# Shaping a nanobody against cytochrome c oxidase subunit 5A

A tyrosine, set in a helix with a glutamate one turn away on either side, is the most distinctive residue of the site explored here. It belongs to our target, mouse mitochondrial cytochrome c oxidase subunit 5A, and the binder is a nanobody (VHH).

Target sequence: SHGSHETDEEFDARWVTYFNKPDIDAWELRKGMNTLVGYDLVPEPKIIDAALRACRRLNDFASAVRILEVVKDKAGPHKEIYPYVIQELRPTLNELGISTPEELGLDKV

Starting nanobody: QLQLVESGGGLVQAGGSMRLSCAASRNSSSYFTGWHRQAPGKQRELVAKILYKYTDYADSVKGRFTISRDNTKNTVYLQMNSLKVEDTAVYYCAAIYIRTPPEYWGQGTQVTVSS

Folding the sequences together gives this model.
């Protein structure tokens, strides 16, 4: 559960807005990601998309890779979730020049 | 809450075909949906699963069973061809919602393959 009475749509919009802040700084990016990791859920691809774009604006490649590793970890025993999320994000990853952990040889799958 | 309703089971002759349906109560585009079966005295086993174009099958059914999805109907199908007596089981539909990955299960549908 991601909170009290917030709908999934409201949750997603709030987080997309958070990461799409044009002048988001490194502290805000880190804070947002840490908060998001605390929820017992796998973030929808559109939230991850916004976070990756924030990483690009900050030239923070390491955080981008870490975000993808977090998605893999949040899937737990459901090994199909991470590949699906990567498939949904592929256009964004290509546009932003971001390599997946697997493409960098860091993967454990 | 996601609800899954199986249909299409019944009695069929060996060598015959049957199509199972798993209707979801909500939009199923974000669900990993699979079919499991449990024969009398045996443990439940995965038969097939699908998300998008990603499909996977148990070795015992490869080439005979096909899983597919119709997103306009929130329904996943299992087409079972060349049925054998050993395919007799209760078939269960299961789904994992990507946002909160607990498993959801249907009540099951009986498939009986007679010689």
């Amino acid at each position: 559960s991601h909170g009290s009475h917030e709908t999934d749509e409201e949750f997603d919009a709030r987080w997309v807005t958070y990461f799409n802040k044009p002048d988001i700084d490194a502290w805000e990016l880190r804070k947002g990601m840490n908060t998001l990791v605390g929820y017992d859920l796998v973030p929808e691809p559109k939230i991850i998309d916004a976070a990756l774009r924030a990483c690009r604006r900050l030239n923070d490649f390491a955080s981008a890779v870490r975000i993808l590793e977090v998605v893999k970890d949040k899937a737990g025993p459901h090994k199909e979730i991470y590949p699906y999320v990567i498939q949904e994000l592929r256009p964004t990853l290509n546009e932003l020049g971001i390599s997946t952990p697997e493409e960098l040889g860091l993967d454990k799958v | 809450q996601l609800q899954l309703v199986e249909s299409g089971g019944g009695l069929v002759q060996a060598g015959g075909s049957m199509r199972l349906s798993c209707a979801a109560s909500r939009n199923s585009s974000s669900y990993f949906t699979g079919w499991h079966r449990q024969a009398p005295g045996k443990q439940r086993e995965l038969v097939a699963k699908i998300l998008y174009k990603y499909t996977d099958y148990a070795d015992s059914v490869k080439g005979r069973f096909t899983i597919s999805r119709d997103n306009t109907k929130n329904t996943v199908y299992l087409q079972m061809n060349s049925l054998k007596v050993e395919d007799t089981a209760v078939y269960y539909c299961a789904a994992i919602y990507i946002r909160t990955p607990p498993e959801y299960w249907g009540q099951g549908t009986q498939v009986t393959v007679s010689s």

Every structure and every shift in binding described here is a computational prediction, unconfirmed by experiment. Residues are numbered sequentially along each chain, not by an antibody scheme. Each candidate makes one or more substitutions in the best nanobody so far, called the reference.

## 1. Y54H

The starting nanobody has no reliable modelled pose, so Y54 in its CDR2 loop has no contacts to assign. What happens when this tyrosine becomes a histidine?

Result: Predicted binding is improved, and this candidate becomes the reference. H54 rests against target Y84 and Q87 and hydrogen bonds to the backbone of target E88. The smaller ring probably places a polar group where the long tyrosine cannot.

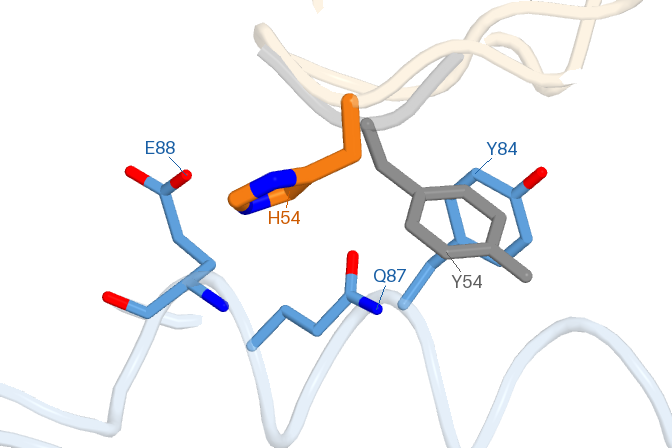
Y54H near target Y84, Q87 and E88, with the old binder laid onto the new pose, the old side chain gray, the new one orange and target residues blue. Each close-up shows one of several predicted models, with close polar atoms joined by dashes; the description keeps to bonds found in a majority of the models.

## 2. P101L

In CDR3, P101 lies against target H78. How does a leucine fare in its place?

Result: The candidate ranks higher, and L101 is kept. Leucine holds the contact with target H78 and also reaches A75. Its longer nonpolar side chain likely covers more of this patch, though removing proline may also relax the loop.

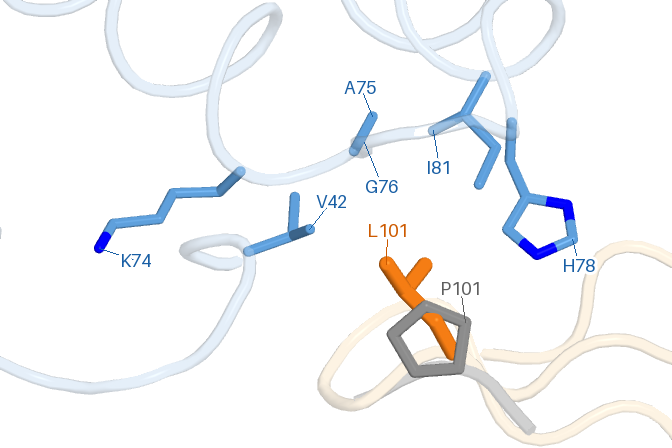
P101L among target V42, K74, A75, H78 and I81.

## 3. Y52W and K53S

In CDR2, Y52 touches target P45, V85 and E88, while K53 forms a salt bridge with that same glutamate. What follows from enlarging the ring and shortening the lysine to serine?

Result: Predicted binding is stronger, so both substitutions carry forward. W52 keeps the tyrosine's partners and adds target Y84, while S53 makes no lasting contact. Broader aromatic packing may outweigh the lost salt bridge, but this candidate alone cannot separate the two effects.

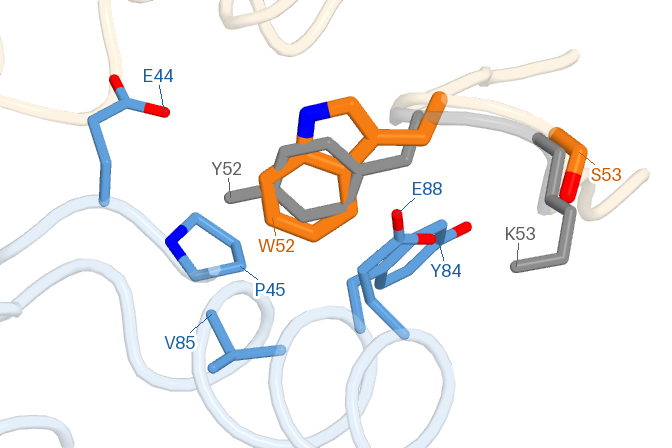
Y52W and K53S beside target P45, Y84, V85 and E88.

## 4. W52R

The binder's W52 now spans target P45, Y84, V85 and E88. With acidic residues nearby, what does arginine do here?

Result: Predicted binding is much weaker, and W52 stays. R52 touches and hydrogen bonds to target Y84 but gives up the other partners. New packing appears at target E80, I81 and Y84, while hydrogen bonds from binder S30 to target E44 and from binder H54 to target E88 disappear. A flexible, charged chain seems a poor substitute for a broad ring over proline and valine.

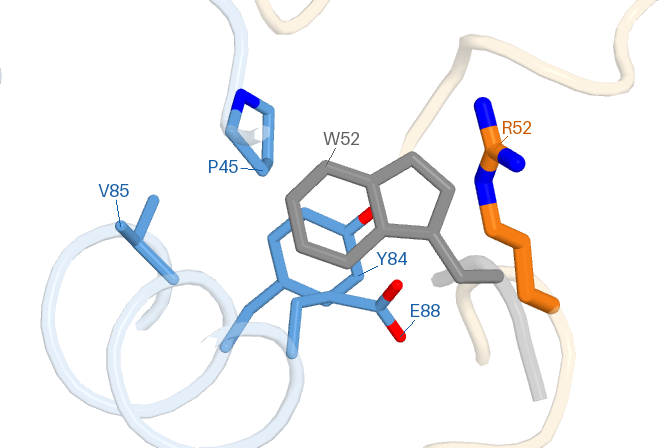
W52R with target P45, Y84, V85 and E88.

## 5. S30E

S30 in CDR1 hydrogen bonds to target E44. How does the interface respond to glutamate at this position?

Result: The substitution is predicted to be deleterious and is dropped. E30 touches target E44 and brings its negative charge close to that residue, D8 and D12. Binder R99 also loses its salt bridge to target E44. Repulsion within this acidic cluster is the likely cause.

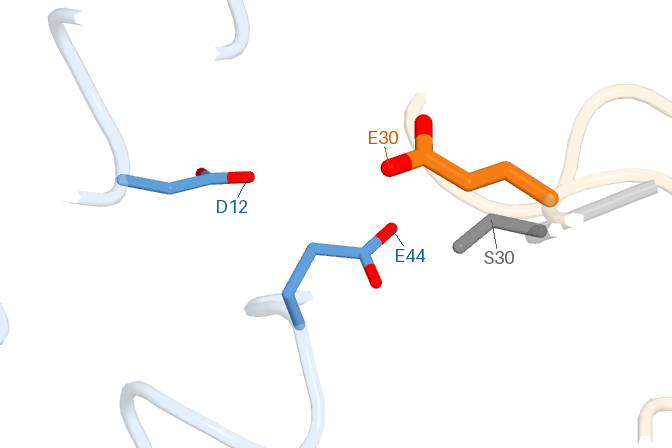
S30E next to target D12 and E44.

## 6. R99I

R99 in CDR3 forms salt bridges with target D8, D12 and E44, leans on D8 and L41, and shares a backbone hydrogen bond with target V42. What if it becomes isoleucine?

Result: The candidate ranks far lower, so the reference keeps R99. No dependable pose remains. Isoleucine cannot pair with carboxylates, which suggests that arginine's charge and reach help anchor the nanobody.

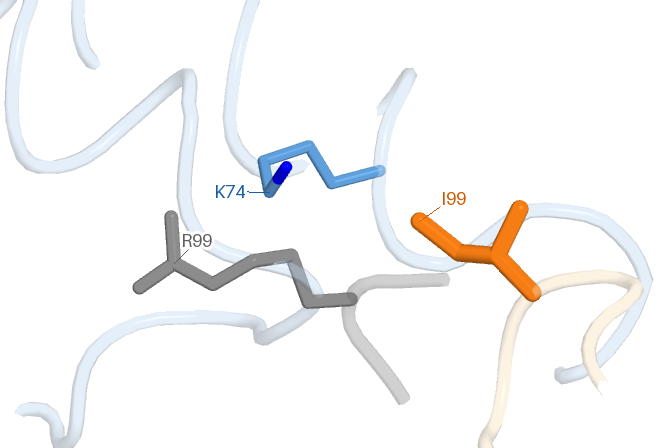
R99I with target K74, the old binder laid onto the new pose.

## 7. W52Y

Binder W52 covers target P45, Y84, V85 and E88. What happens if tyrosine returns while the neighbouring S53 remains?

Result: Predicted binding is reduced, and tryptophan is retained. Y52 misses target Y84, and hydrogen bonds from binder H54 to target Q87 and from binder D56 to target Y84 are lost. This comparison isolates a benefit of W52, probably because its larger ring reaches the target tyrosine and steadies the rest of CDR2.

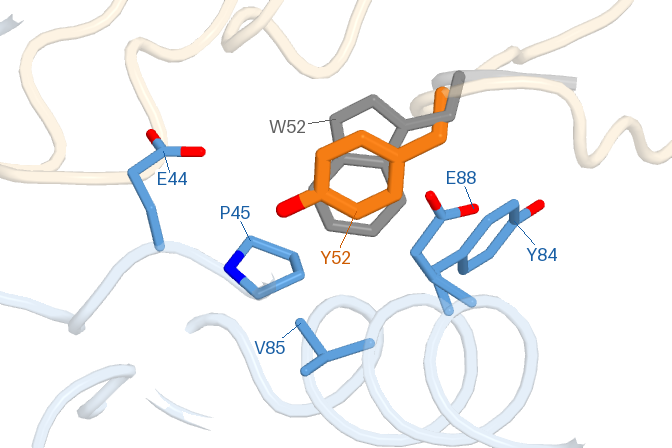
W52Y beside target P45, Y84, V85 and E88.

## 8. L101W

L101 in CDR3 sits against target A75 and H78. How does a tryptophan compare?

Result: This candidate ranks lower, leaving L101 in place. W101 contacts target H78 and I81 but not A75. Binder L51 and W52 gain contacts with target I81, and W52 bonds to target E44, yet binder H54 and D56 lose hydrogen bonds to target Q87, the E88 backbone and Y84. The bulky ring appears to shift the nanobody at a cost to CDR2.

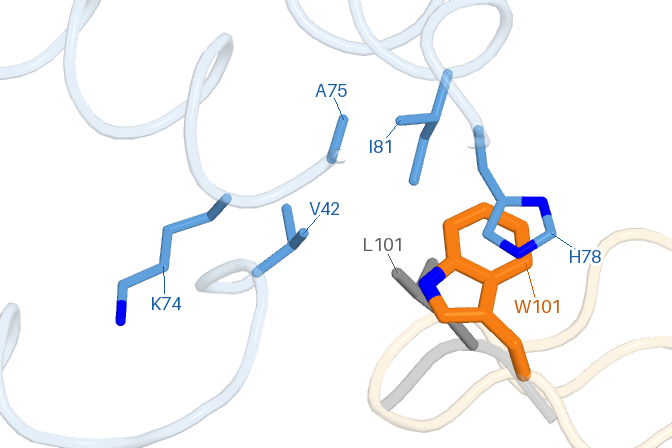
L101W among target V42, A75, H78 and I81.

## 9. S30N, F32L and I98V

In CDR1, S30 hydrogen bonds to target E44, and F32 lies on target E80, I81 and Y84. In CDR3, I98 only grazes target V42, E44 and I81. What comes of introducing an amide and trimming both nonpolar side chains?

Result: Together the substitutions are predicted to be beneficial, and all three enter the reference. N30 preserves the bond to target E44, L32 touches target E80 and Y84, and V98 settles against target I81. Smaller side chains may let the surfaces fit more closely, but no single substitution can take the credit.

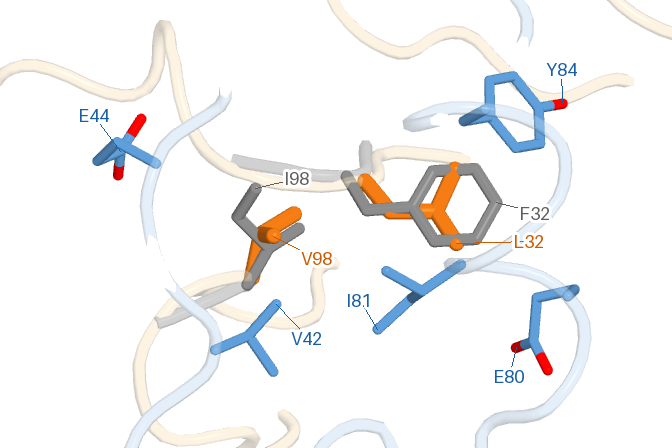
F32L and I98V with target V42, E44, E80, I81 and Y84.

## 10. H54W, R99V and L101Y

Binder H54 touches target Y84 and Q87 and hydrogen bonds to Q87 and E88. Binder R99 pairs with the acidic cluster, and L101 meets target A75 and H78. What do two aromatic rings and a valine make of these positions?

Result: Predicted binding is greatly reduced, and none of the substitutions is kept. The nanobody can no longer be placed with confidence. Losing arginine may be enough to explain this, as R99I suggests, so the two rings cannot be judged separately.

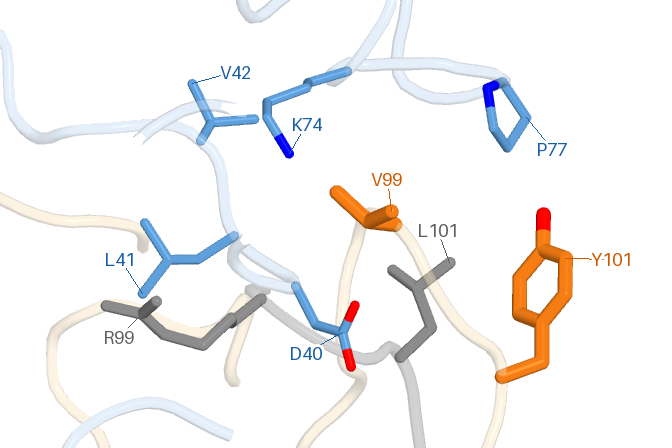
R99V and L101Y with target D40, L41, V42, K74 and P77, the old binder laid onto the new pose.

## 11. Y97Q and T100N

In CDR3, Y97 hydrogen bonds to target D8, and T100 brushes target D40 and L41. What is the effect of an amide at each position?

Result: The candidate ranks slightly higher and becomes the reference. Q97 has no persistent partner, and N100 stays as peripheral as the threonine. Binder V98 gains contact with target V42, while binder R99 loses contact with target L41. These changes do not clearly explain the small gain.

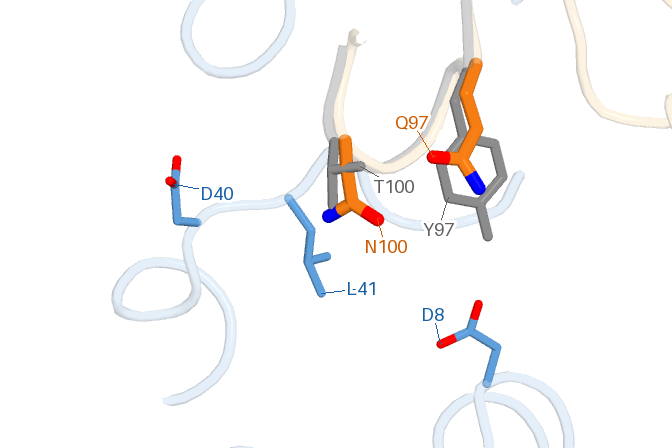
Y97Q and T100N near target D8, D40 and L41.

## 12. K49G and H54N

In CDR2, K49 rests on target Y84. Binder H54 touches target Y84, Q87 and E88, hydrogen bonding to the last two. How do glycine and asparagine compare?

Result: Predicted binding is essentially unchanged, and the reference stands. The G49 backbone bonds to target Y84, while N54 touches target Y84 and Q87 and bonds to E88. Binder S53 gains a bond to target E88, but binder W52 loses its packing on target Y84 and binder D56 its bond there. The gains and losses plausibly cancel.

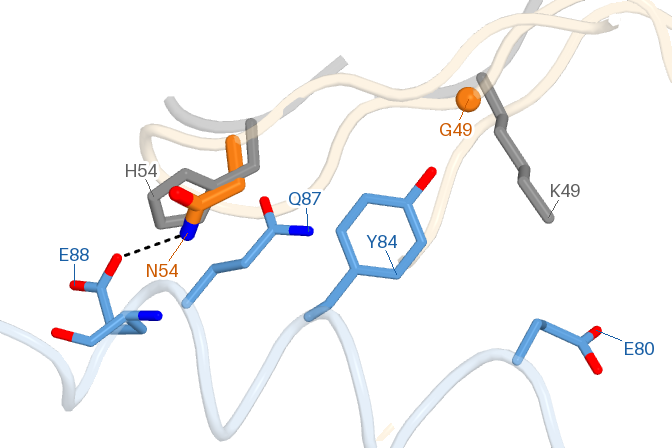
K49G and H54N beside target E80, Y84, Q87 and E88.

## 13. L51M and H54S

L51 in CDR2 also lies against target Y84, while binder H54 engages target Y84, Q87 and E88. What happens with methionine and serine in their places?

Result: The pair is predicted to be strongly deleterious and is discarded. Both new residues touch target Y84, and S54 bonds to target Q87 but does not reach E88. Binder S53 picks up a bond to that glutamate, while binder R99 loses its salt bridge to target E44. Serine may be too short to replace histidine, although methionine could share the blame.

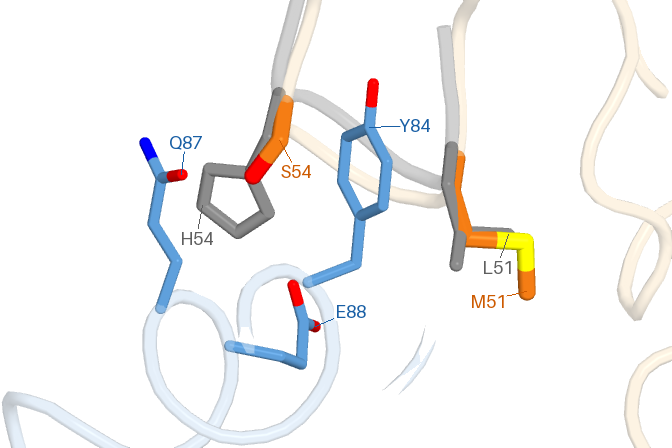
L51M and H54S with target Y84, Q87 and E88.

## 14. P102E

P102 in CDR3 makes no sustained contact with the target. Does a glutamate here change anything?

Result: The substitution is predicted to be neutral and is not adopted. E102 likewise finds no steady partner. Binder L101 gains contact with target V42, and binder D56 loses its bond to target Y84. Unlike at binder position 30, the charge is probably tolerated because it lies away from the target.

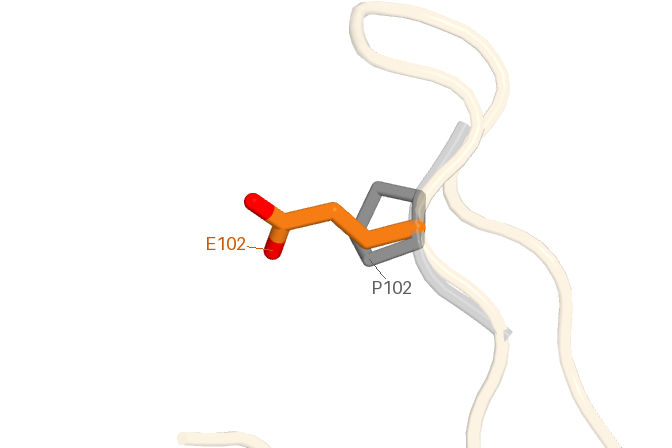
P102E, with no target residue close enough to be drawn.

## 15. H54D, D56W and V98I

Binder H54 contacts target Y84, Q87 and E88, binder D56 hydrogen bonds to target Y84, and binder V98 touches target V42. What follows from an acid at the first position and larger side chains at the others?

Result: The candidate ranks far lower, and the reference is retained. No trustworthy pose emerges. D54 may repel target E88, and W56 may crowd target Y84, but neither effect is isolated. I98 is a less likely cause, since earlier references accommodate it.

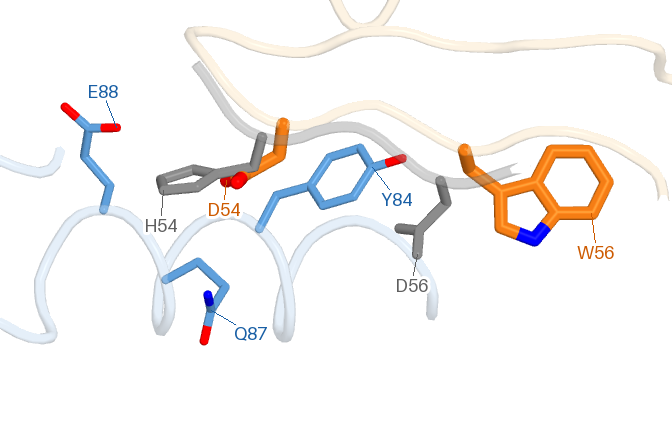
H54D and D56W near target Y84, Q87 and E88, the old binder laid onto the new pose.

## What this target wants from a binder

Candidate 11 is the best design overall and ranks far higher than the start, with a confidently modelled interface. It carries S30N, F32L, Y52W, K53S, Y54H, Y97Q, I98V, T100N and P101L.

Final nanobody: QLQLVESGGGLVQAGGSMRLSCAASRNSSNYLTGWHRQAPGKQRELVAKILWSHTDYADSVKGRFTISRDNTKNTVYLQMNSLKVEDTAVYYCAAIQVRNLPEYWGQGTQVTVSS

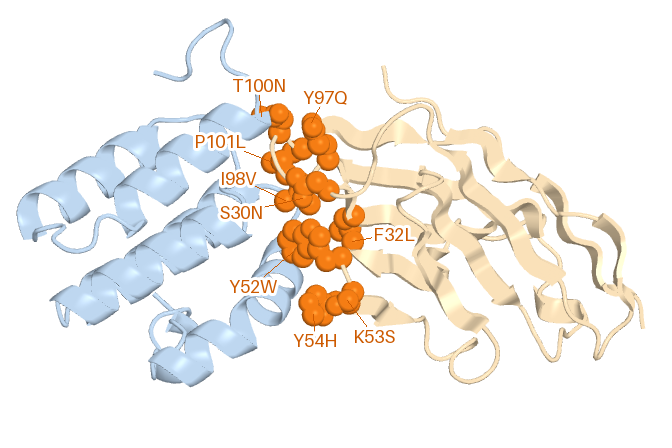
The whole final complex, with the target pale blue, the binder pale orange and side chains that differ from the start as orange spheres.

The predictions favor a binder that holds two regions. One is the helix bearing target Y84, which binder L32, K49, L51, W52, H54 and D56 surround. Binder position 52 does best with a broad ring that reaches target P45, Y84, V85 and E88. Position 54 suits a medium-sized polar side chain that can bond to target E88: histidine is favored, and asparagine is tolerated alongside K49G.

The other is the acidic cluster of target D8, D12 and E44. Here the predictions favor arginine at binder position 99 and a neutral hydrogen-bonding residue at 30. Moderately sized nonpolar side chains complete the interface, with binder V98 on target V42, I96 on target H78, and L101 on target A75 and H78.

The same predictions argue against replacing binder R99 with a nonpolar residue, placing negative charge beside the acidic cluster, exchanging W52 for arginine or tyrosine, and enlarging L101 to tryptophan.